# Side-chain replacements in a minibinder for a MarR family regulator

The target is a MarR family winged helix-turn-helix transcriptional regulator from Holdemania.

Target sequence: MFKIKKALVSTNTKIYRTPFSPNEMNLLIFLSNNPHMDTAKVLTVTLGVSKSLVCRSVDSLMQKGYLRGEVDPRDHRITHLILTEKAAPIIQTLQENWTRFAQRVTQAISQEDLETYKRVNQQLIQNIQRLADADFDREETIEK

Starting binder: MEPHKFDPDNENDLRLWLLFIHFFGLDPDNPKDRKKLERLVEMFPGIKDLEILRALFMMPAKSDIAQIFFTHVALFH

Structure prediction before any mutation:
């Protein structure tokens, strides 16, 4: 199994002797990186945990003042979960931890090689997206 | 032999769909992007490890290193 994914997740949990449960910490990390994926349904799917655990953790973070809810103006059954200003120091620490992790992962790789890898990866992303588009275009061309 | 079809009731398909939104910056409210998202999920049916998928969601979408991790998972798993 992948010990590197365990190390990445556990580093953020250990940093503060935190007053947060592991799922509360995961919600803070997730929402700091994904502000547009801010509903309980999305959190349940992406984190792969029960709806009741998500709801309890959301309620706890709201009571601690780290989250607030905003009802969607177009669908009143939907509540958007927004990090408050109280979360800002935690978000800053999480961003610094990611930067430190990324630096360790790329240790001993030259800046030139990293820039080449980034460019190649962007071209791969573009090629993947073009192939997804081409299946539509190929279907139309072949049948005629 | 049978090609994979996107199933919105399959949680793994939905996670991949959300990961492509996360890392490729696609808009599911745009009909062209929605079709592309479904096809992308269908192109990569082998990505099923929840621990890996959860870890990817914990990475910043705008980080070049995080995008490299996601692309590697998609192409080689």
């Amino acid at each position: 199994m992948f010990k590197i994914k365990k190390a990445l997740v556990s580093t953020n949990t250990k940093i503060y002797r935190t007053p947060f449960s592991p799922n509360e910490m995961n919600l803070l990390i997730f929402l700091s990186n994904n502000p547009h994926m801010d509903t309980a349904k999305v959190l349940t799917v992406t984190l792969g945990v029960s709806k009741s655990l998500v709801c309890r953790s959301v309620d706890s973070l709201m009571q601690k003042g780290y989250l607030r809810g905003e009802v969607d103006p177009r669908d009143h059954r939907i509540t958007h979960l927004i990090l408050t200003e109280k979360a800002a120091p935690i978000i800053q620490t999480l961003q610094e931890n990611w930067t430190r992790f990324a630096q360790r992962v790329t240790q001993a790789i030259s800046q030139e090689d990293l820039e080449t890898y980034k460019r190649v990866n962007q071209q791969l992303i573009q090629n993947i997206q073009r192939l997804a588009d081409a299946d539509f275009d190929r279907e139309e061309t072949i049948e005629k | 032999m049978e090609p994979h079809k996107f199933d919105p009731d399959n949680e793994n398909d939905l996670r991949l769909w959300l990961l492509f939104i996360h890392f490729f910056g696609l808009d599911p409210d745009n009909p062209k992007d929605r079709k592309k998202l479904e096809r992308l999920v269908e192109m990569f049916p082998g990505i099923k490890d929840l621990e890996i998928l959860r870890a990817l969601f914990m990475m910043p979408a705008k980080s070049d290193i995080a995008q490299i991790f996601f692309t590697h998972v998609a192409l080689f798993h």

All structures and outcomes here are computed predictions, untested by experiment.

## 1. R15L and S63Y

The binder's Arg15, in helix 1, lies against target Val45 and hydrogen-bonds to its backbone; Ser63, in a loop, touches and hydrogen-bonds to target Trp98. Predicted binding is far weaker, so the starting design remains the parent.

Leu15 touches target Val45 and Thr46, while Tyr63 rests on Trp98 and bonds to Gln95 and Thr99 instead. Both original hydrogen bonds are gone, and either loss could matter.

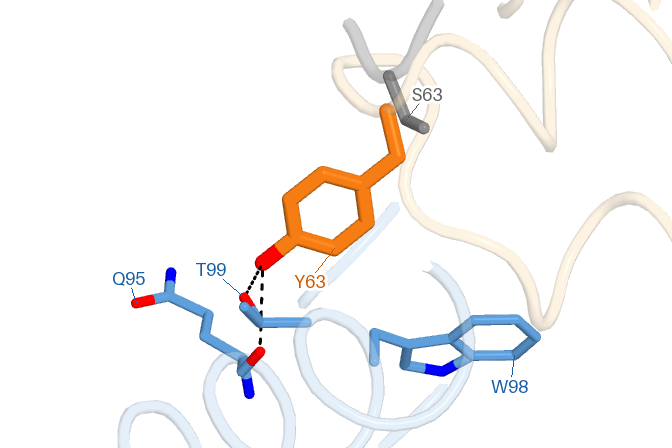
S63Y, with the old side chain gray, the new one orange, and target Gln95, Trp98 and Thr99 blue. Dashes in these pictures mark polar contacts in a single prediction; the text counts only contacts that most of the models share.

## 2. S63Y and Q67Y

The same loop replacement is paired with one at binder Gln67, which hydrogen-bonds from helix 4 to target Gln122. This mutant is predicted to bind more weakly and is dropped.

Tyr63 leans on target Trp98 and Tyr67 on Ile125, neither keeping its predecessor's hydrogen bond. Tyrosine may be too bulky at 63, though neither mutant isolates it.

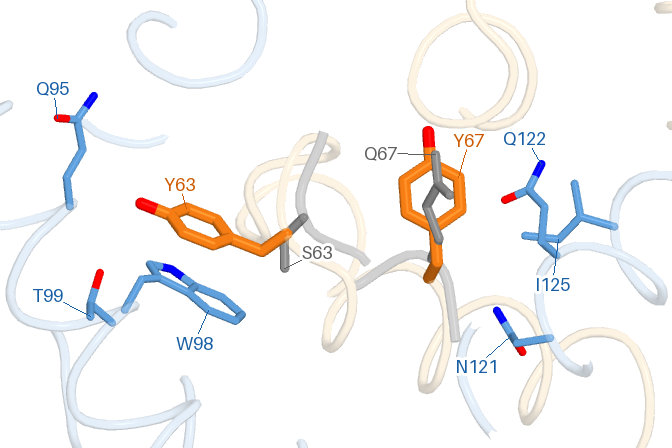
Q67Y and S63Y with target Trp98, Gln122, Ile125 and their neighbors.

## 3. I52Q

Binder Ile52, in helix 3, only grazes target Lys5. With glutamine here, predicted binding is much weaker, and the parent stays.

The mutant has no reliable pose, so contacts cannot explain the loss. Isoleucine may support the binder's own fold in a way that a polar amide cannot.

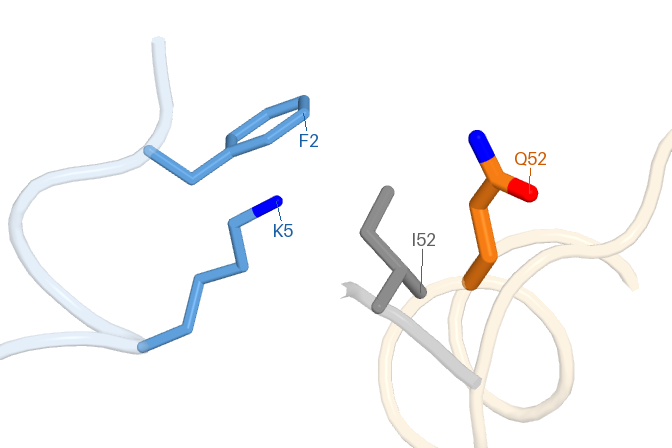
I52Q, superimposed on the parent's pose, near target Phe2 and Lys5.

## 4. K36R and D64E

Binder Lys36, in helix 2, hydrogen-bonds to target Gln129 and forms a salt bridge with Asp133; Asp64, in helix 4, pairs with target Lys118. Predicted binding is essentially unchanged, and neither replacement is kept.

Arg36 and Glu64 reproduce those interactions, presumably because the charges are conserved and the extra length is easily accommodated.

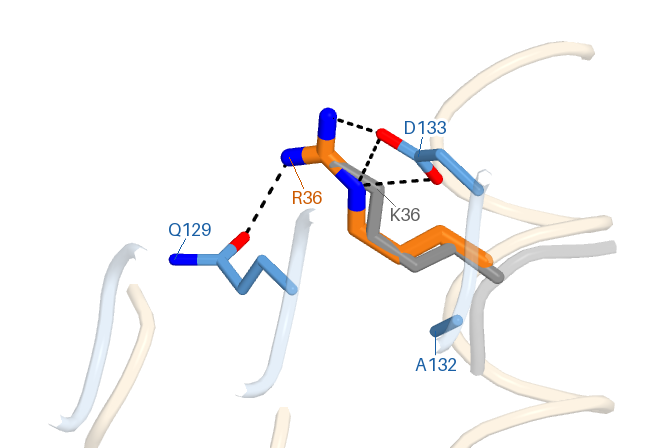
K36R beside target Gln129, Ala132 and Asp133.

## 5. L18G and K35R

Leu18 in the binder's helix 1 rests on target Met37, and Lys35 in helix 2 just brushes target Phe136. The pair makes little difference to predicted binding and is not adopted.

Gly18 hardly reaches Met37, and Arg35 finds no lasting partner. Binder Phe57 now touches Met37, which may compensate, or the leucine may simply contribute little.

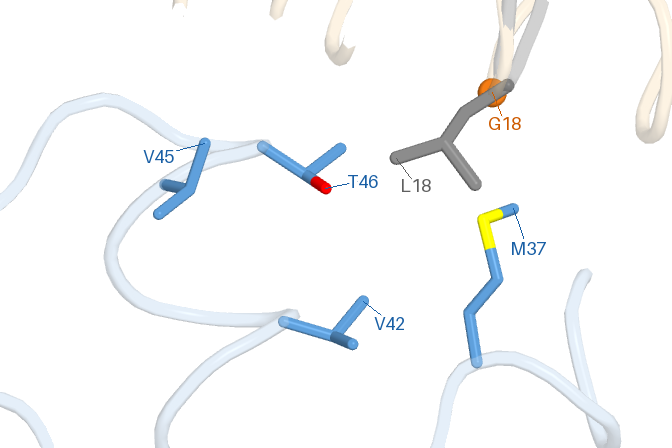
L18G with target Met37, Val42, Val45 and Thr46.

## 6. D49Y and F69Q

Binder Asp49, in a loop, has no consistent target contact, while Phe69 in helix 4 sits against target Val105. Here predicted binding is far weaker, and the parent is retained.

Tyr49 also lacks a partner, and Gln69 lies against target Met1 and Ile4 instead of Val105. Putting an amide in place of a ring on a hydrophobic surface is a plausible cause, but D49Y could share the blame.

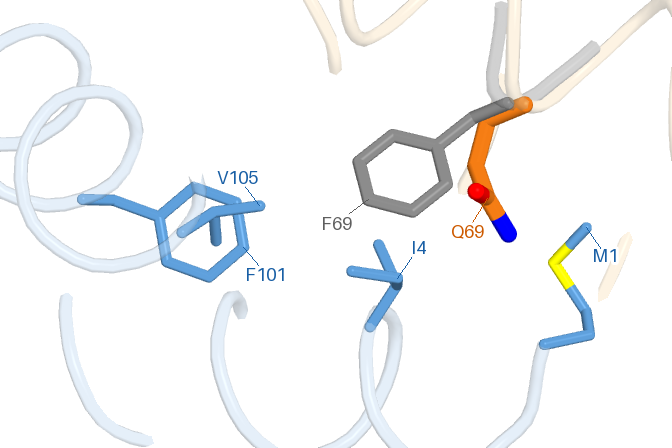
F69Q among target Met1, Ile4, Phe101 and Val105.

## 7. F57R

Phe57, in the binder's helix 3, contacts target Phe30 and Thr46 and makes a backbone hydrogen bond with Asn34. Arginine gives weaker predicted binding and is discarded.

Arg57 still reaches all three residues, although the distant salt bridge from binder Lys36 to target Asp133 disappears. A charged group probably suits the surface around Phe30 less well than a nonpolar one.

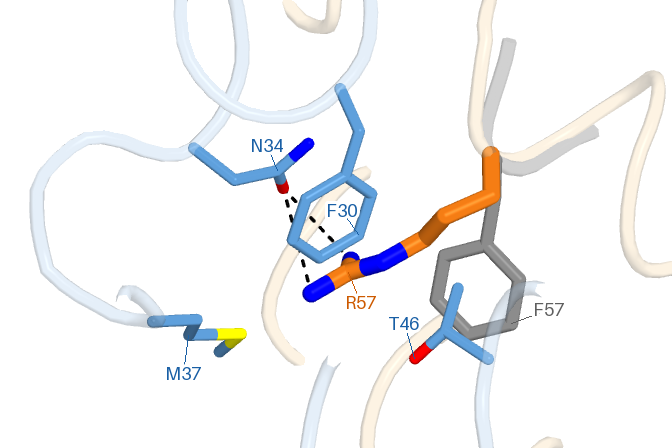
F57R with target Phe30, Asn34, Met37 and Thr46.

## 8. L18E

Binder Leu18, the contact for target Met37, now becomes glutamate. Predicted binding stays about level, so the parent stands.

Glu18 touches target Met37 and Thr46. With both glycine and an acid tolerated, this position appears to demand little of its side chain.

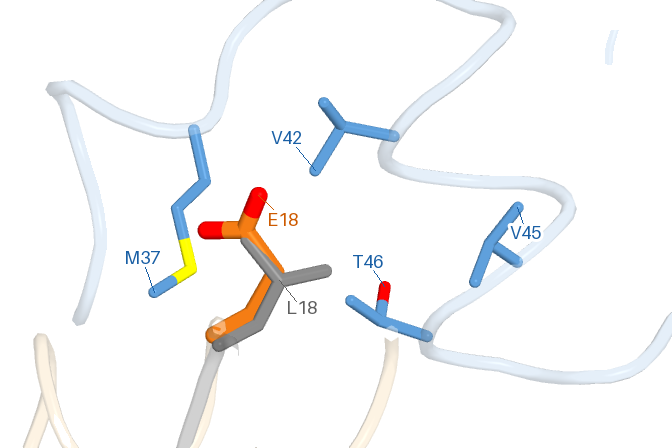
L18E near target Met37, Val42, Val45 and Thr46.

## 9. F57M and I68A

This mutant changes binder Phe57, on target Phe30 and Thr46, together with Ile68, which lies against target Tyr117 and Asn121 from helix 4. There is no appreciable change in predicted binding, and the pair is not carried forward.

Met57 keeps the ring's contacts and adds target Met37, while Ala68 retains only Tyr117. A long nonpolar chain seems able to stand in for phenylalanine, although the two replacements could be offsetting each other.

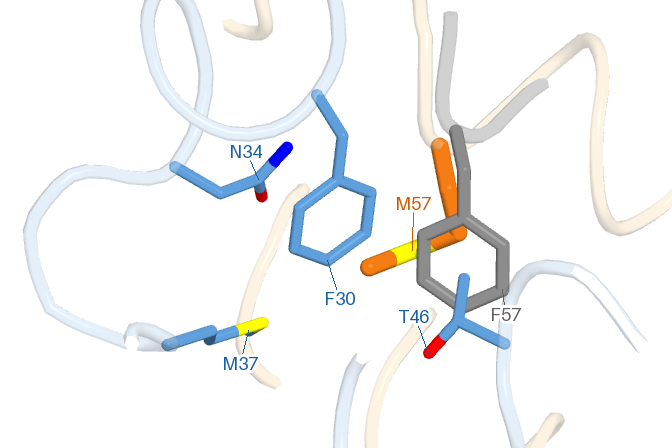
F57M against target Phe30, Asn34, Met37 and Thr46.

## 10. L14I

Leu14, in the binder's helix 1, touches target Val45. The isoleucine mutant is predicted to bind about as well, and leucine stays.

Ile14 makes the same contact, suggesting that either branching pattern suits this small hydrophobic spot.

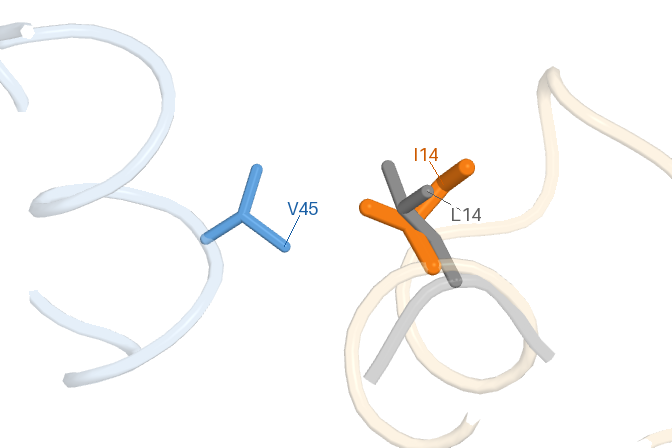
L14I next to target Val45.

## 11. R15F and L75I

Binder Arg15 hydrogen-bonds to the backbone of target Val45, while Leu75 in helix 4 only skims target Leu124 and Ile128. Predicted binding becomes much weaker, leaving the parent in place.

Phe15 lies on target Val45 and Thr46, and Ile75 sits more firmly on Leu124 and Ile128. As in mutant 1, the Val45 hydrogen bond is lost, along with one from binder Arg54 to the backbone of target Leu47. Nonpolar contact seems a poor substitute for these bonds, though Arg15 is never replaced alone.

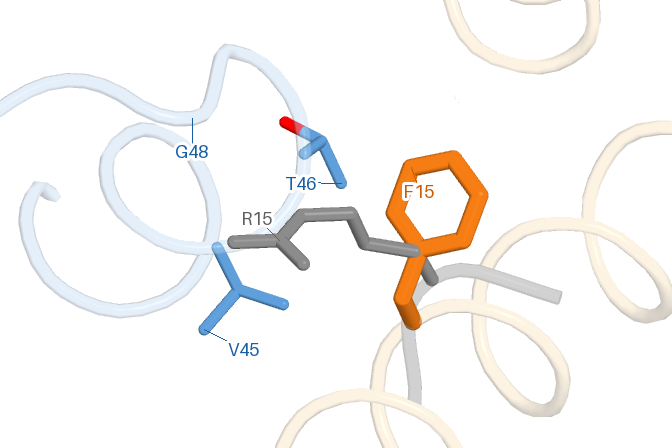
R15F beside target Val45, Thr46 and Gly48.

## 12. M43Y and F57V

Met43, in the binder's helix 2, rests on target Leu131 and Ala132; Phe57 spans target Phe30 and Thr46. The result is weaker predicted binding, and both replacements are dropped.

Tyr43 keeps its neighbors and adds hydrogen bonds to target Asp135 and the Leu131 backbone, whereas Val57 no longer reaches Thr46. Valine may be too short where methionine suffices, but a cost from the tyrosine cannot be excluded.

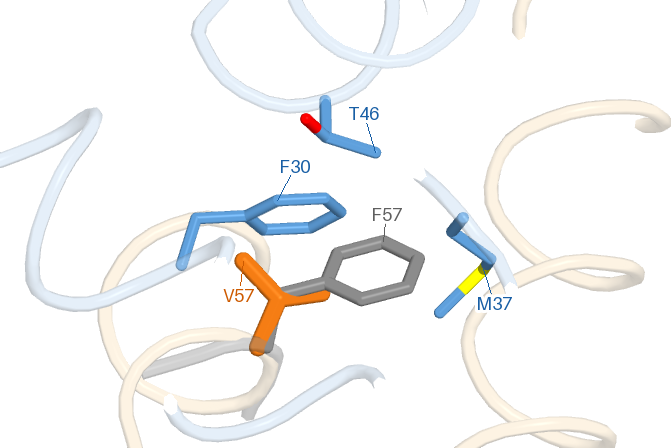
F57V with target Phe30, Met37 and Thr46.

## 13. S63D and A74L

Binder Ser63 hydrogen-bonds to target Trp98, and Ala74 in helix 4 has no persistent target contact. Predicted binding is stronger, and this mutant becomes the parent.

Asp63 preserves the Trp98 bond, and Leu74 lightly touches target Ile128. Elsewhere, binder Glu51 gains a salt bridge to target Lys5, while Asp64 loses its bridge to Lys118. A carboxylate may accept the indole's hydrogen bond better than a hydroxyl does, but this mutant cannot apportion the credit.

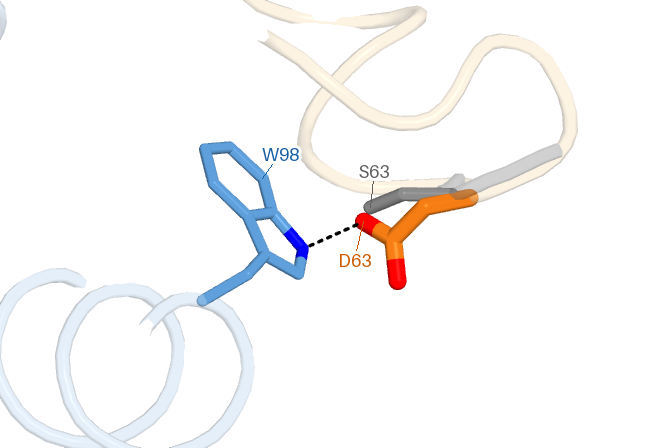
S63D beside target Trp98.

## 14. L50I

Leu50, in the binder's helix 3, lies against target Gly48. Predicted binding is much the same as the new parent's, so the replacement is not kept.

Ile50 touches target Leu47 as well as Gly48. The loop apparently accommodates either isomer, and the added contact brings no evident benefit.

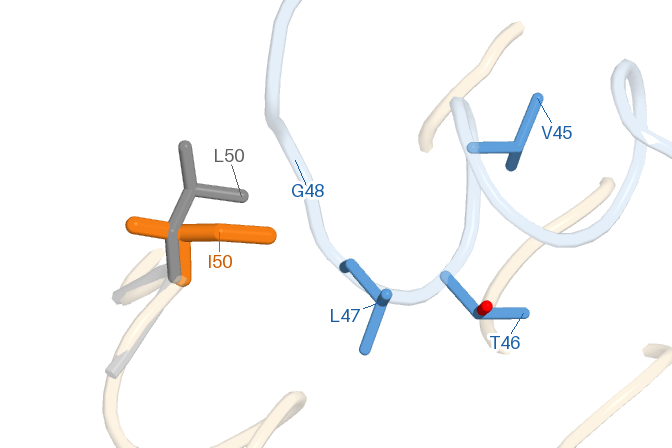
L50I along target Val45, Thr46, Leu47 and Gly48.

## 15. D63S

Binder Asp63, hydrogen-bonded to target Trp98, reverts to serine while Leu74 remains. The reversion weakens predicted binding, so aspartate stays.

Ser63 still bonds to Trp98, but binder Phe69 loses contact with target Trp98 and Phe101. This comparison isolates a benefit from aspartate, perhaps through a stronger hydrogen bond or better seating of helix 4.

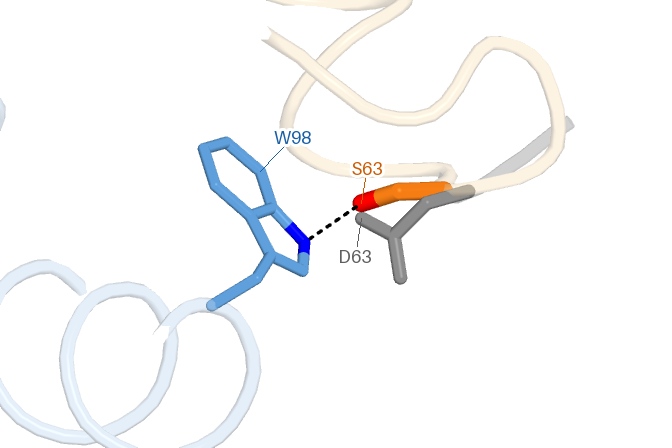
D63S next to target Trp98.

## 16. H22K

His22, in the binder's helix 1, touches and hydrogen-bonds to target Asn34. Lysine yields stronger predicted binding and is carried forward.

Lys22 keeps the Asn34 interactions and adds a hydrogen bond to the backbone of target Asn33. Its long, flexible chain probably lets the amino group reach both acceptors.

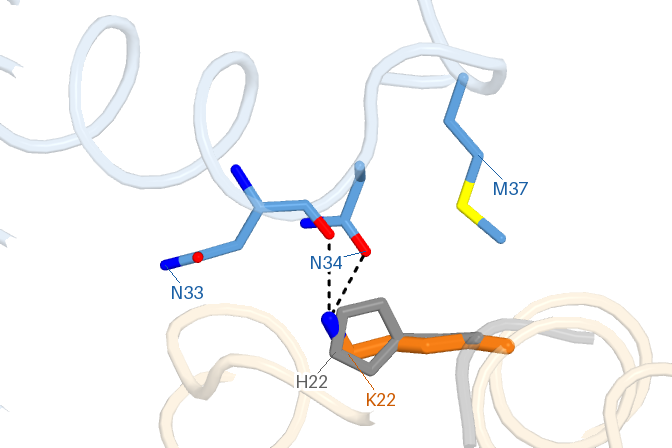
H22K with target Asn33, Asn34 and Met37.

## What this target wants from a binder

Mutant 16 is the best design overall. It carries H22K, S63D and A74L, and has a confidently modelled interface and stronger predicted binding than the start.

Final binder: MEPHKFDPDNENDLRLWLLFIKFFGLDPDNPKDRKKLERLVEMFPGIKDLEILRALFMMPAKDDIAQIFFTHVLLFH

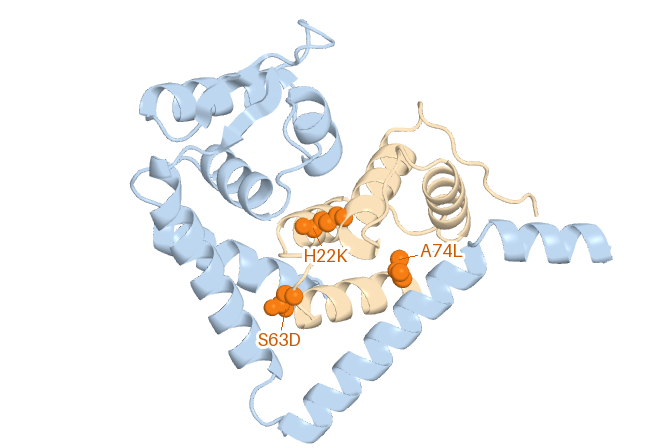
The final complex, with the target pale blue, the binder pale orange, and side chains that differ from the start as orange spheres.

The predictions favor well-placed polar groups around a hydrophobic interface. The clearest preferences are for binder Lys22 at target Asn33 and Asn34, and binder Asp63 at target Trp98. Arg15, bonded to the target's Val45 backbone, also looks worth keeping.

Binder position 57 appears to need a large nonpolar side chain, phenylalanine or methionine, across target Phe30 and Thr46. Binder Phe69, which ends up on target Trp98 and Phe101, is probably best left hydrophobic. Binder Phe24, Leu40, Met43 and Phe44 cover the target's surface from Ile125 to Ala132, though their individual contributions are untested. Position 18 is permissive, and conservative replacements at 14, 36, 50 and 64 change little.

The predictions argue against arginine at binder position 57 and glutamine at 52, even though Ile52 scarcely meets the target. Less certainly, since these come only in pairs, they disfavor hydrophobic residues at 15, valine at 57, tyrosine at 63 and glutamine at 69.